# Nanobody design against a Loigolactobacillus metal-sensing transcriptional repressor

This site on the metal-sensing transcriptional repressor from Loigolactobacillus is mostly helical and rich in arginine, lysine and glutamine, with only scattered nonpolar side chains. Such a surface is well hydrated, and a binder has to make up for the water it displaces. All structures and effects on binding described here come from computation, and none has been tested by experiment.

Target sequence: MTNEQLLNRLKRAEGQLRGIQNMVLTQRTPQDVLIQLTAVRSTIDKTMRLILAANVQAALTKTELSPETQKQVATALALIEKIH

Starting nanobody: QVQLVESGGGLVQAGASLRLSCAASGSSLSAVNVDFGWYRQAPGKQRELVAAINWGFGSTNYADSVKGRFTISRDRAKNMVYLQMNSLKPEDTAVYYCNFEVVTPGYDEESWGQGTQVTVSS

In silico complex, binder last:
Amino acid sequence: MTNEQLLNRLKRAEGQLRGIQNMVLTQRTPQDVLIQLTAVRSTIDKTMRLILAANVQAALTKTELSPETQKQVATALALIEKIH
Amino acid sequence: QVQLVESGGGLVQAGASLRLSCAASGSSLSAVNVDFGWYRQAPGKQRELVAAINWGFGSTNYADSVKGRFTISRDRAKNMVYLQMNSLKPEDTAVYYCNFEVVTPGYDEESWGQGTQVTVSS
């Protein structure tokens, strides 16, 4: 994941949090606030999985691996990014 | 799957306005935690977030460079997302992309439109 992709995900989370602040200020129901908080949590969780996958990939580029092993690792990282 | 089609781009002079439209279709639009965004990419630059809107609650976020000039909105009945761009500057010249994302426990989906060119001449 590039720094620009990470920043875009953080901006989405920031926008969601600002939306929640406005919902609280305008006295929206606790149920609506909780739904939006769940969305923020999922956005952060996805971001964390993408950071972890990128760190694993970076560590592996410092290691000489066979093309077969590199492909297996790339496949596993793609699955980890989609688990949620 | 959600499919996205942008329209409304064009060539305009600085100070003009444009309204971009994004038509969305697909079953994922009924999901609880749906966000739409407008991104732009100028030649030689990275794609950047311009504005985002939560589909359900209408909460919005903007890049600092467009605050006060651009407004994102949605029409849930027509499955449309809009970007009203006022006081356009040459620096706003880019391909504008509509983006859709759902990130929920057990389900994750992202879609991009084909893009629409906006060119602002000085």
């Amino acid at each position: 994941m590039t720094n620009e992709q990470l920043l875009n995900r953080l901006k989405r989370a920031e926008g969601q949090l600002r939306g929640i602040q406005n919902m609280v200020l305008t006295q929206r129901t606790p149920q609506d606030v909780l739904i939006q908080l769940t969305a923020v949590r999922s956005t952060i969780d996805k971001t964390m999985r993408l950071i972890l996958a990128a760190n694993v990939q970076a560590a592996l580029t410092k290691t000489e691996l066979s093309p077969e092993t590199q492909k297996q690792v790339a496949t596993a990282l793609a699955l980890i990014e989609k688990i949620h | 799957q959600v499919q996205l089609v942008e329209s409304g781009g064009g060539l305009v002079q600085a100070g003009a306005s444009l309204r971009l439209s994004c038509a969305a279709s697909g079953s994922s639009l009924s999901a609880v935690n749906v966000d739409f965004g407008w991104y732009r990419q100028a030649p030689g630059k990275q794609r950047e977030l311009v504005a985002a809107i939560n589909w359900g609650f209408g909460s919005t976020n903007y890049a600092d460079s467009v605050k006060g000039r651009f407004t994102i909105s949605r029409d849930r009945a027509k499955n449309m997302v809009y970007l009203q761009m006022n006081s356009l500057k040459p620096e706003d010249t880019a391909v504008y992309y509509c983006n859709f994302e759902v990130v929920t426990p057990g389900y994750d989906e992202e879609s991009w439109g084909q893009g629409t060119q906006v060119t602002v001449s000085s």

Residues are numbered sequentially along each chain, without an antibody numbering scheme. Each step makes two mutations in the working design, the best nanobody so far.

Step 1. F57R puts a positive charge in CDR2, and E101D shortens an acid in CDR3. The starting nanobody has no reliable pose, so neither old residue has assignable contacts. The pair is predicted to impair binding and is dropped. The variant also lacks a dependable pose, leaving the cause unclear.

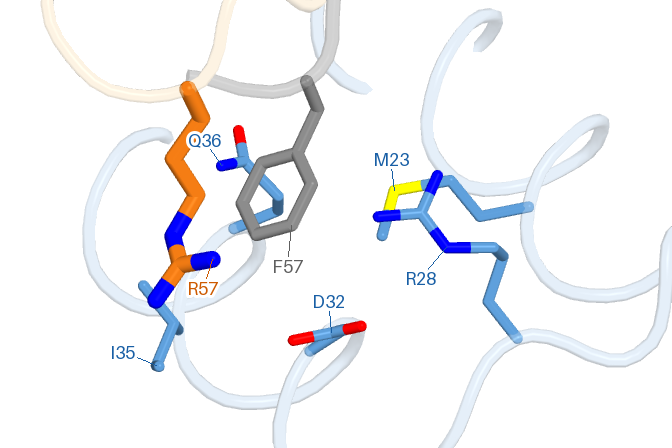
F57R near target Met23, Arg28 and Gln36, with the old side chain gray, the new one orange and target residues blue. These views use one predicted model apiece and draw its polar contacts as dashes; the discussion ignores those that don't recur across predictions.

Step 2. D35K reverses a charge in CDR1, while E101W trades an acid for a large ring. Again, the old contacts are unknown. This variant is predicted to bind more weakly and is not kept. No clear pose emerges, though removing two acids plausibly suits a basic surface poorly.

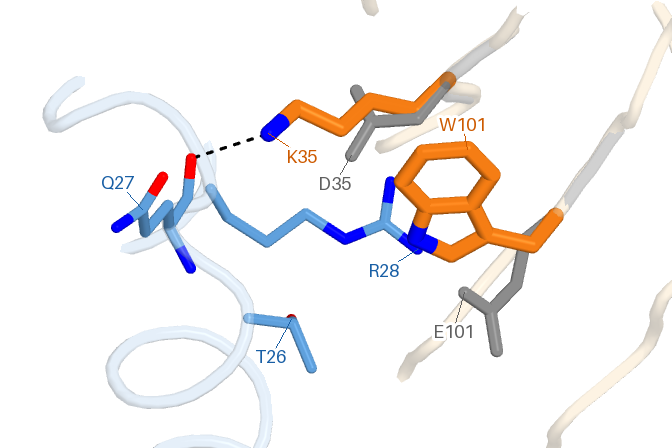
E101W and D35K near target Thr26, Gln27 and Arg28, with the old binder laid onto the new pose.

Step 3. T60H in CDR2 accompanies the charge reversal D108K in CDR3, both at positions with no defined contacts yet. The combination is computed to be unfavorable, so the starting sequence stays. Its placement is too uncertain to explain why.

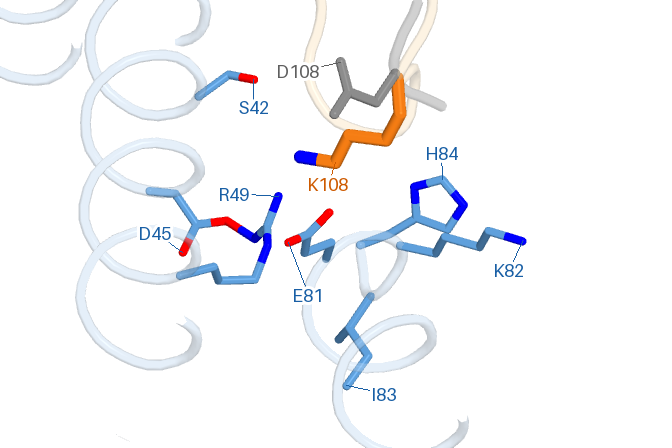
D108K near target Asp45, Arg49, Lys82 and His84.

Step 4. D35E lengthens the CDR1 acid by one carbon, and T104G removes a CDR3 side chain. Neither old residue has a known partner. Together they are predicted to boost binding greatly, and both enter the working design. A pose is now defined, in which Glu35 lies against target Arg12 and forms a salt bridge with it, while Gly104 grazes target Ser42 and His84. The longer reach may secure the bridge and glycine may let the loop settle, but their shares cannot be separated.

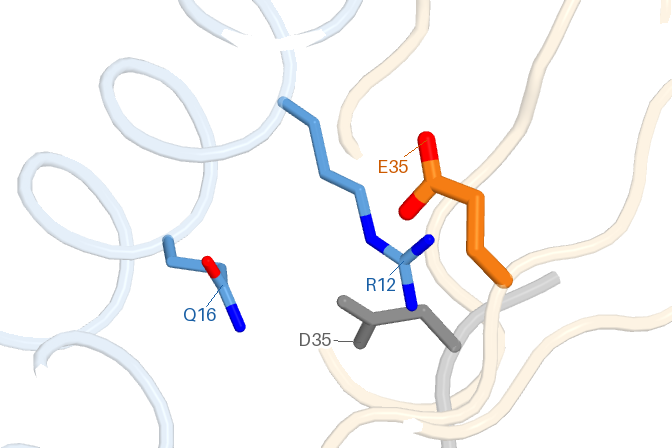
D35E with target Arg12 and Gln16.

Step 5. S59A removes the hydroxyl from a CDR2 residue resting on target Gly15. E101T replaces an acid that bridges target Arg9 and Arg12 and hydrogen-bonds to Arg12 through backbone. The variant is predicted to bind much more weakly and is discarded. It no longer docks reliably, perhaps because neutral threonine cannot balance the two arginines.

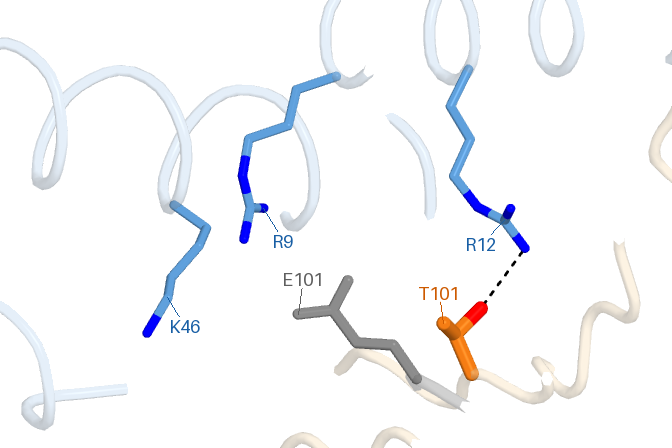
E101T with target Arg9, Arg12 and Lys46.

Step 6. V32P changes a CDR1 residue that contacts target Ile35, and G106D adds an acid where CDR3 brushes target His84. These mutations are predicted to improve binding and are carried forward. Pro32 and Asp106 keep the same contacts, and the changes appear elsewhere. Binder Asn33 gains a hydrogen bond to the backbone of target Ala39, binder Phe57 reaches target Ile20, and binder Lys67 no longer sits close to the like-charged target Lys11. Proline may stiffen CDR1 in a useful shape, and the added acid may complement the basic surface.

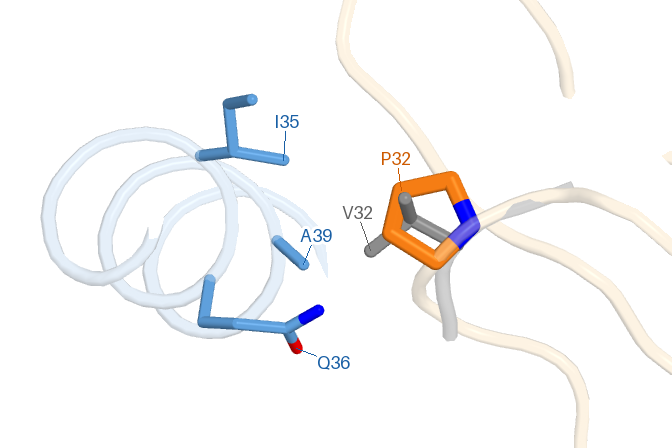
V32P with target Ile35, Gln36 and Ala39.

Step 7. E35R reverses the charge paired with target Arg12. D108E lengthens an acid that bridges target Lys46, Arg49 and Lys82 and also contacts His84. The result is computed to be unfavorable, and the working design stands. Arg35 now lies against Arg12, positive beside positive, and Glu108 loses the Lys82 bridge and a backbone hydrogen bond to His84. Binder Asn33 also loses hydrogen bonds to target Arg12, Gln16 and Ala39, suggesting that repulsion unsettles CDR1.

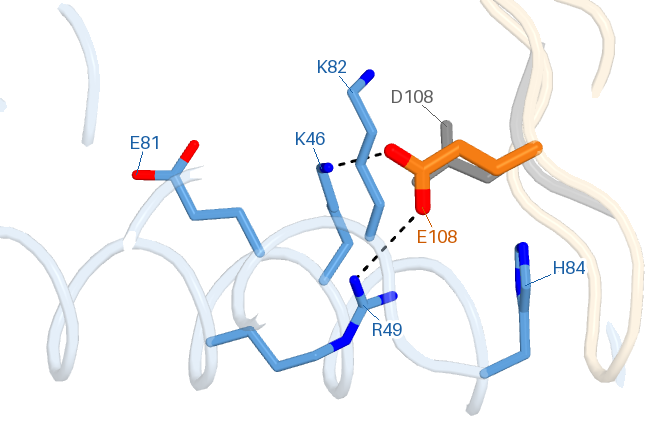
D108E with target Lys46, Arg49, Lys82 and His84.

Step 8. E35D shortens one partner of target Arg12, and E101I makes the partner of both Arg9 and Arg12 nonpolar. The pair is predicted to diminish binding sharply and is rejected. No dependable pose remains, plausibly because both acids serving these arginines are compromised at once.

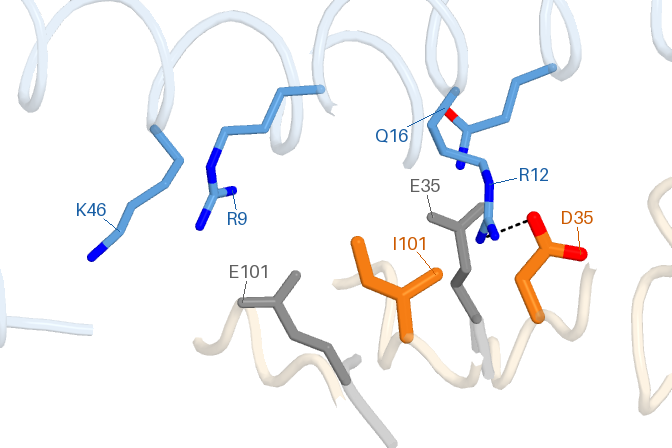
E101I and E35D with target Arg9, Arg12, Gln16 and Lys46.

Step 9. F57P removes a ring that spreads over target Gln16, Gly19, Ile20, Met23 and Gln36. Y107W enlarges a CDR3 residue with a backbone hydrogen bond to target His84. This is computed to be strongly unfavorable, and neither is kept. Pro57 reaches only Gly19, and Trp107 just skims His84. Binder Pro105 leaves target Thr38, and binder Asp108 loses its Lys82 bridge and its packing against Lys46. New hydrogen bonds from binder Ser59 to target Gly15 and Gly19, and from binder Thr60 to target Arg18, apparently cannot replace the lost packing.

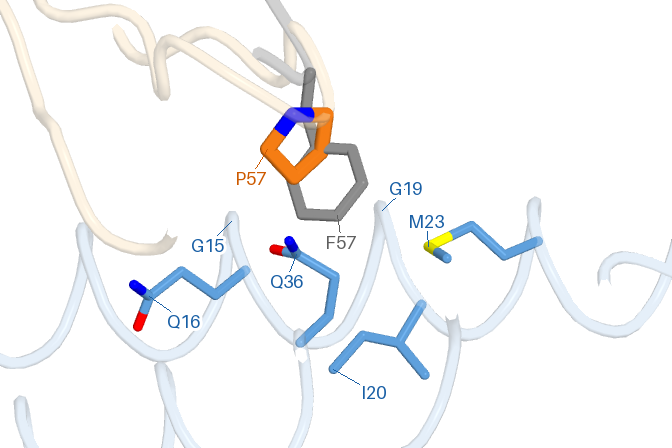
F57P with target Gln16, Gly19, Ile20, Met23 and Gln36.

Step 10. N54R places a long cation where CDR2 lightly touches target Gln16. D108N neutralizes the acid held by target Lys46, Arg49 and Lys82. Together they are predicted to impair binding severely and are set aside. The pose becomes uncertain. Asparagine has aspartate's size but cannot form salt bridges, and the extra arginine may be repelled by this basic face.

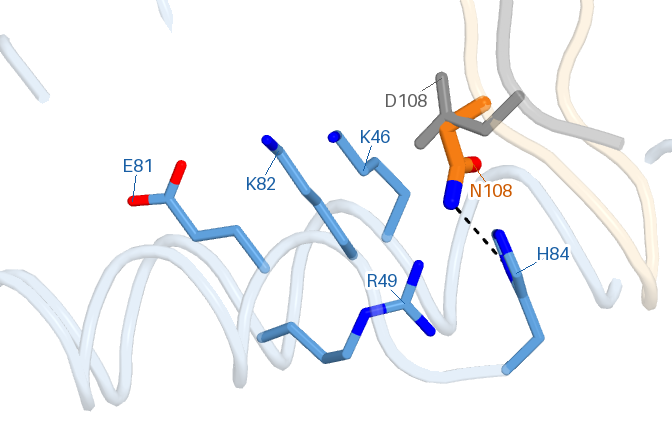
D108N with target Lys46, Arg49, Lys82 and His84.

Step 11. N33I replaces a CDR1 amide that hydrogen-bonds to target Arg12, Gln16, Thr43 and the Ala39 backbone. N61L alters a CDR2 residue lying against target Lys11. The variant is predicted to bind more weakly and is not adopted. Ile33 packs against target Gln16, Ala39 and Val40, and Leu61 against Lys11 and Arg12, but the Asn33 hydrogen bonds and the binder's Glu35 salt bridge are gone. Nonpolar contact seems a poor exchange for this polar network.

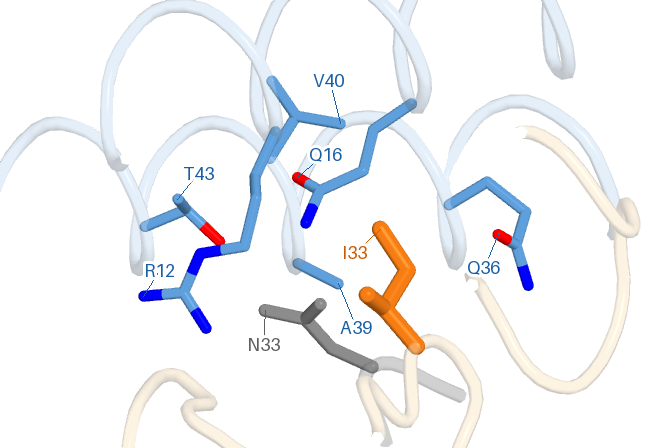
N33I with target Arg12, Gln16, Ala39, Val40 and Thr43.

Step 12. N54H and G56F add two rings to CDR2, where Asn54 only grazes target Gln16 and Gly56 has no consistent contact. They are predicted to boost binding, and both join the working design. His54 now packs against target Gln16 and Phe56 against target Gln36. Binder Asp108 gains a hydrogen bond to target His84 but stops packing against Lys82. Binder Glu101 and Tyr107 each lose a backbone hydrogen bond, and binder Lys67 is again near target Lys11. Covering the flat glutamine amides with rings probably outweighs these costs.

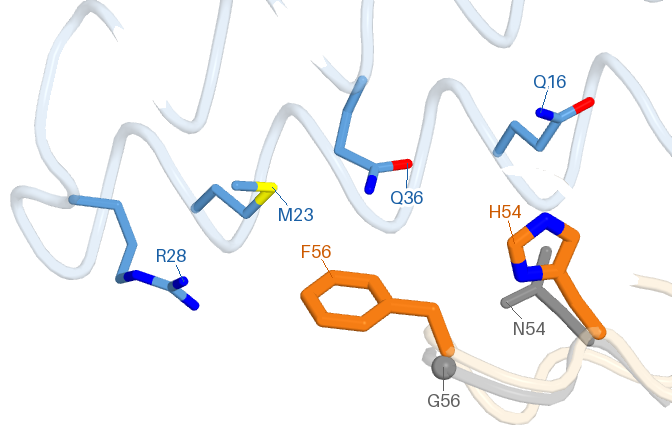
G56F and N54H with target Gln16, Met23, Arg28 and Gln36.

Step 13. E35D shortens the acid bridging target Arg12, while V103D charges a CDR3 residue that rests on target Ser42 and Lys46. The pair is computed to be highly unfavorable and is dropped. Asp35 still touches Arg12 but forms no bridge. Asp103 gains bridges to Arg9 and Arg12 and packs against Ser42, Thr43 and Lys46. These may fail to offset the lost bridge, or partly burying another acid may itself be costly.

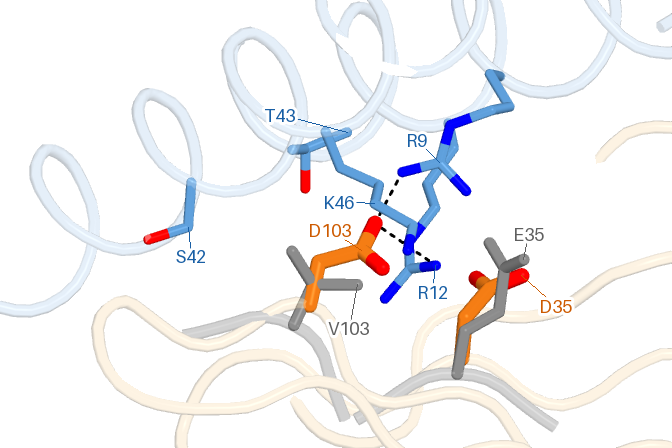
V103D and E35D with target Arg9, Arg12, Ser42, Thr43 and Lys46.

Step 14. N33I removes the amide linking target Arg12, Gln16, Ala39 and Thr43, and F56Y adds a hydroxyl to the ring on target Gln36. This variant is predicted to bind far more weakly and is discarded. It has no reliable pose. The loss of Asn33 fits step 11, though the larger drop hints that tyrosine is also unwelcome.

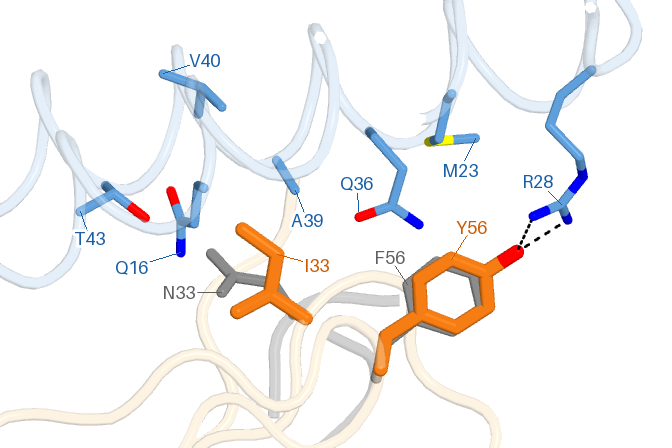
N33I and F56Y with target Gln16, Gln36, Ala39 and Thr43.

Step 15. E35D and E101D shorten both acids that bridge target Arg12, the second of which also bridges Arg9. The change is predicted to diminish binding substantially, so both glutamates stay. Asp101 keeps its bridges and gains a backbone hydrogen bond to Arg12, but Asp35 again forms no bridge. Binder Asp108 loses its bridge to target Arg49 and a hydrogen bond to His84. With net charge unchanged, reach and geometry are the likely cause.

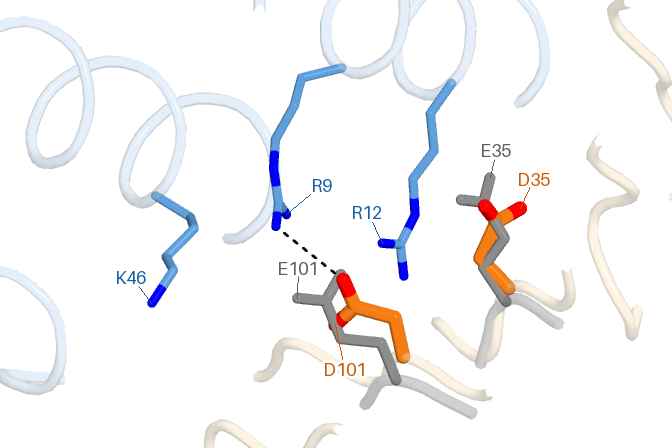
E101D and E35D with target Arg9, Arg12 and Lys46.

Step 16. F57Y adds a hydroxyl to the ring covering target Gly19, Ile20, Met23 and the flanking glutamines. Y107F removes one from a residue that only brushes target His84. The combination is computed to be very unfavorable and is rejected. No trustworthy pose remains. The largely nonpolar seat of Phe57 may not accept a hydroxyl, although Y107F could contribute.

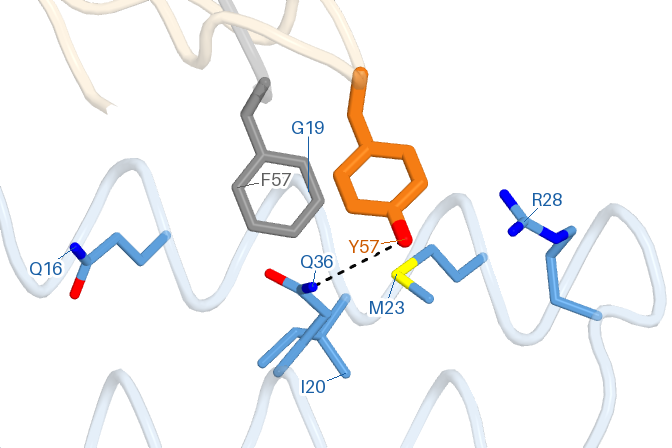
F57Y with target Gln16, Gly19, Ile20, Met23 and Gln36.

Step 17. F57R substitutes a cation for that same broadly packed ring, and Y107H puts a smaller ring at the light contact with target His84. The pair is predicted to impair binding greatly and is not retained. The model cannot place this variant reliably. A charge probably suits the Ile20 and Met23 patch badly, though position 107 changes too.

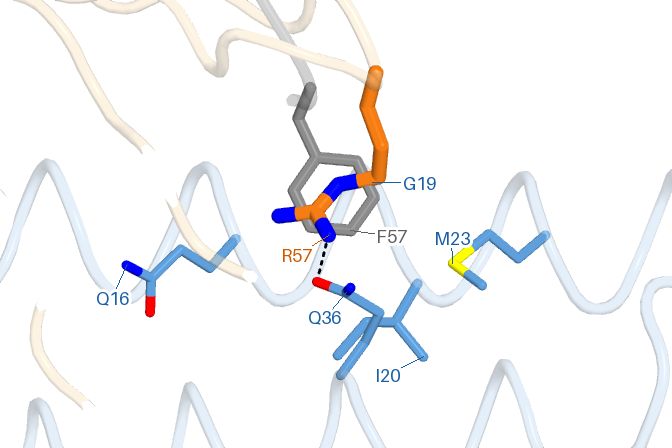
F57R with target Gln16, Gly19, Ile20, Met23 and Gln36.

The best design overall comes from step 12 and carries V32P, D35E, N54H, G56F, T104G and G106D. It has a confidently modeled interface and is predicted to bind far more tightly than the start.

Final nanobody: QVQLVESGGGLVQAGASLRLSCAASGSSLSAPNVEFGWYRQAPGKQRELVAAIHWFFGSTNYADSVKGRFTISRDRAKNMVYLQMNSLKPEDTAVYYCNFEVVGPDYDEESWGQGTQVTVSS

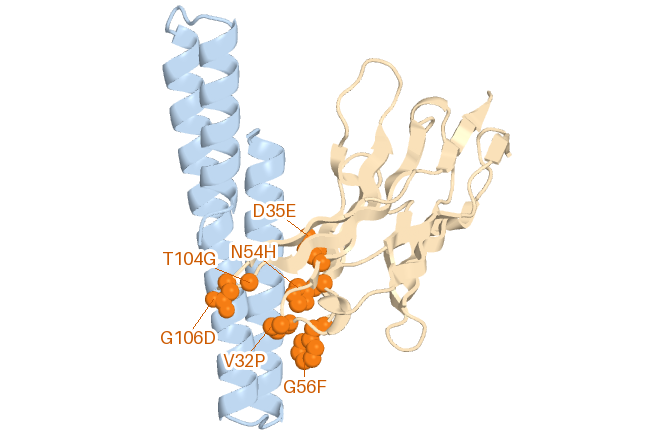
The final complex, with the target pale blue, the binder pale orange and side chains that differ from the start as orange spheres.

Because mutations come in pairs, the preferences at single positions are inferences. The predictions favor well-placed acids against the target's two basic clusters: binder Glu35 and Glu101 at Arg9 and Arg12, and binder Asp108 at Lys46 and Arg49. Between them, binder Asn33 supplies a compact amide for hydrogen bonds to target Arg12, Gln16, Ala39 and Thr43. In CDR2 they favor rings, with Phe57 over target Gly19, Ile20 and Met23, His54 on target Gln16 and Phe56 on target Gln36. Binder Pro32 and Gly104 may help shape the loops. The predictions disfavor pairs that shorten Glu35, neutralize or reverse the bridging acids, make position 33 nonpolar, charge position 103, or replace either CDR2 phenylalanine, even with tyrosine.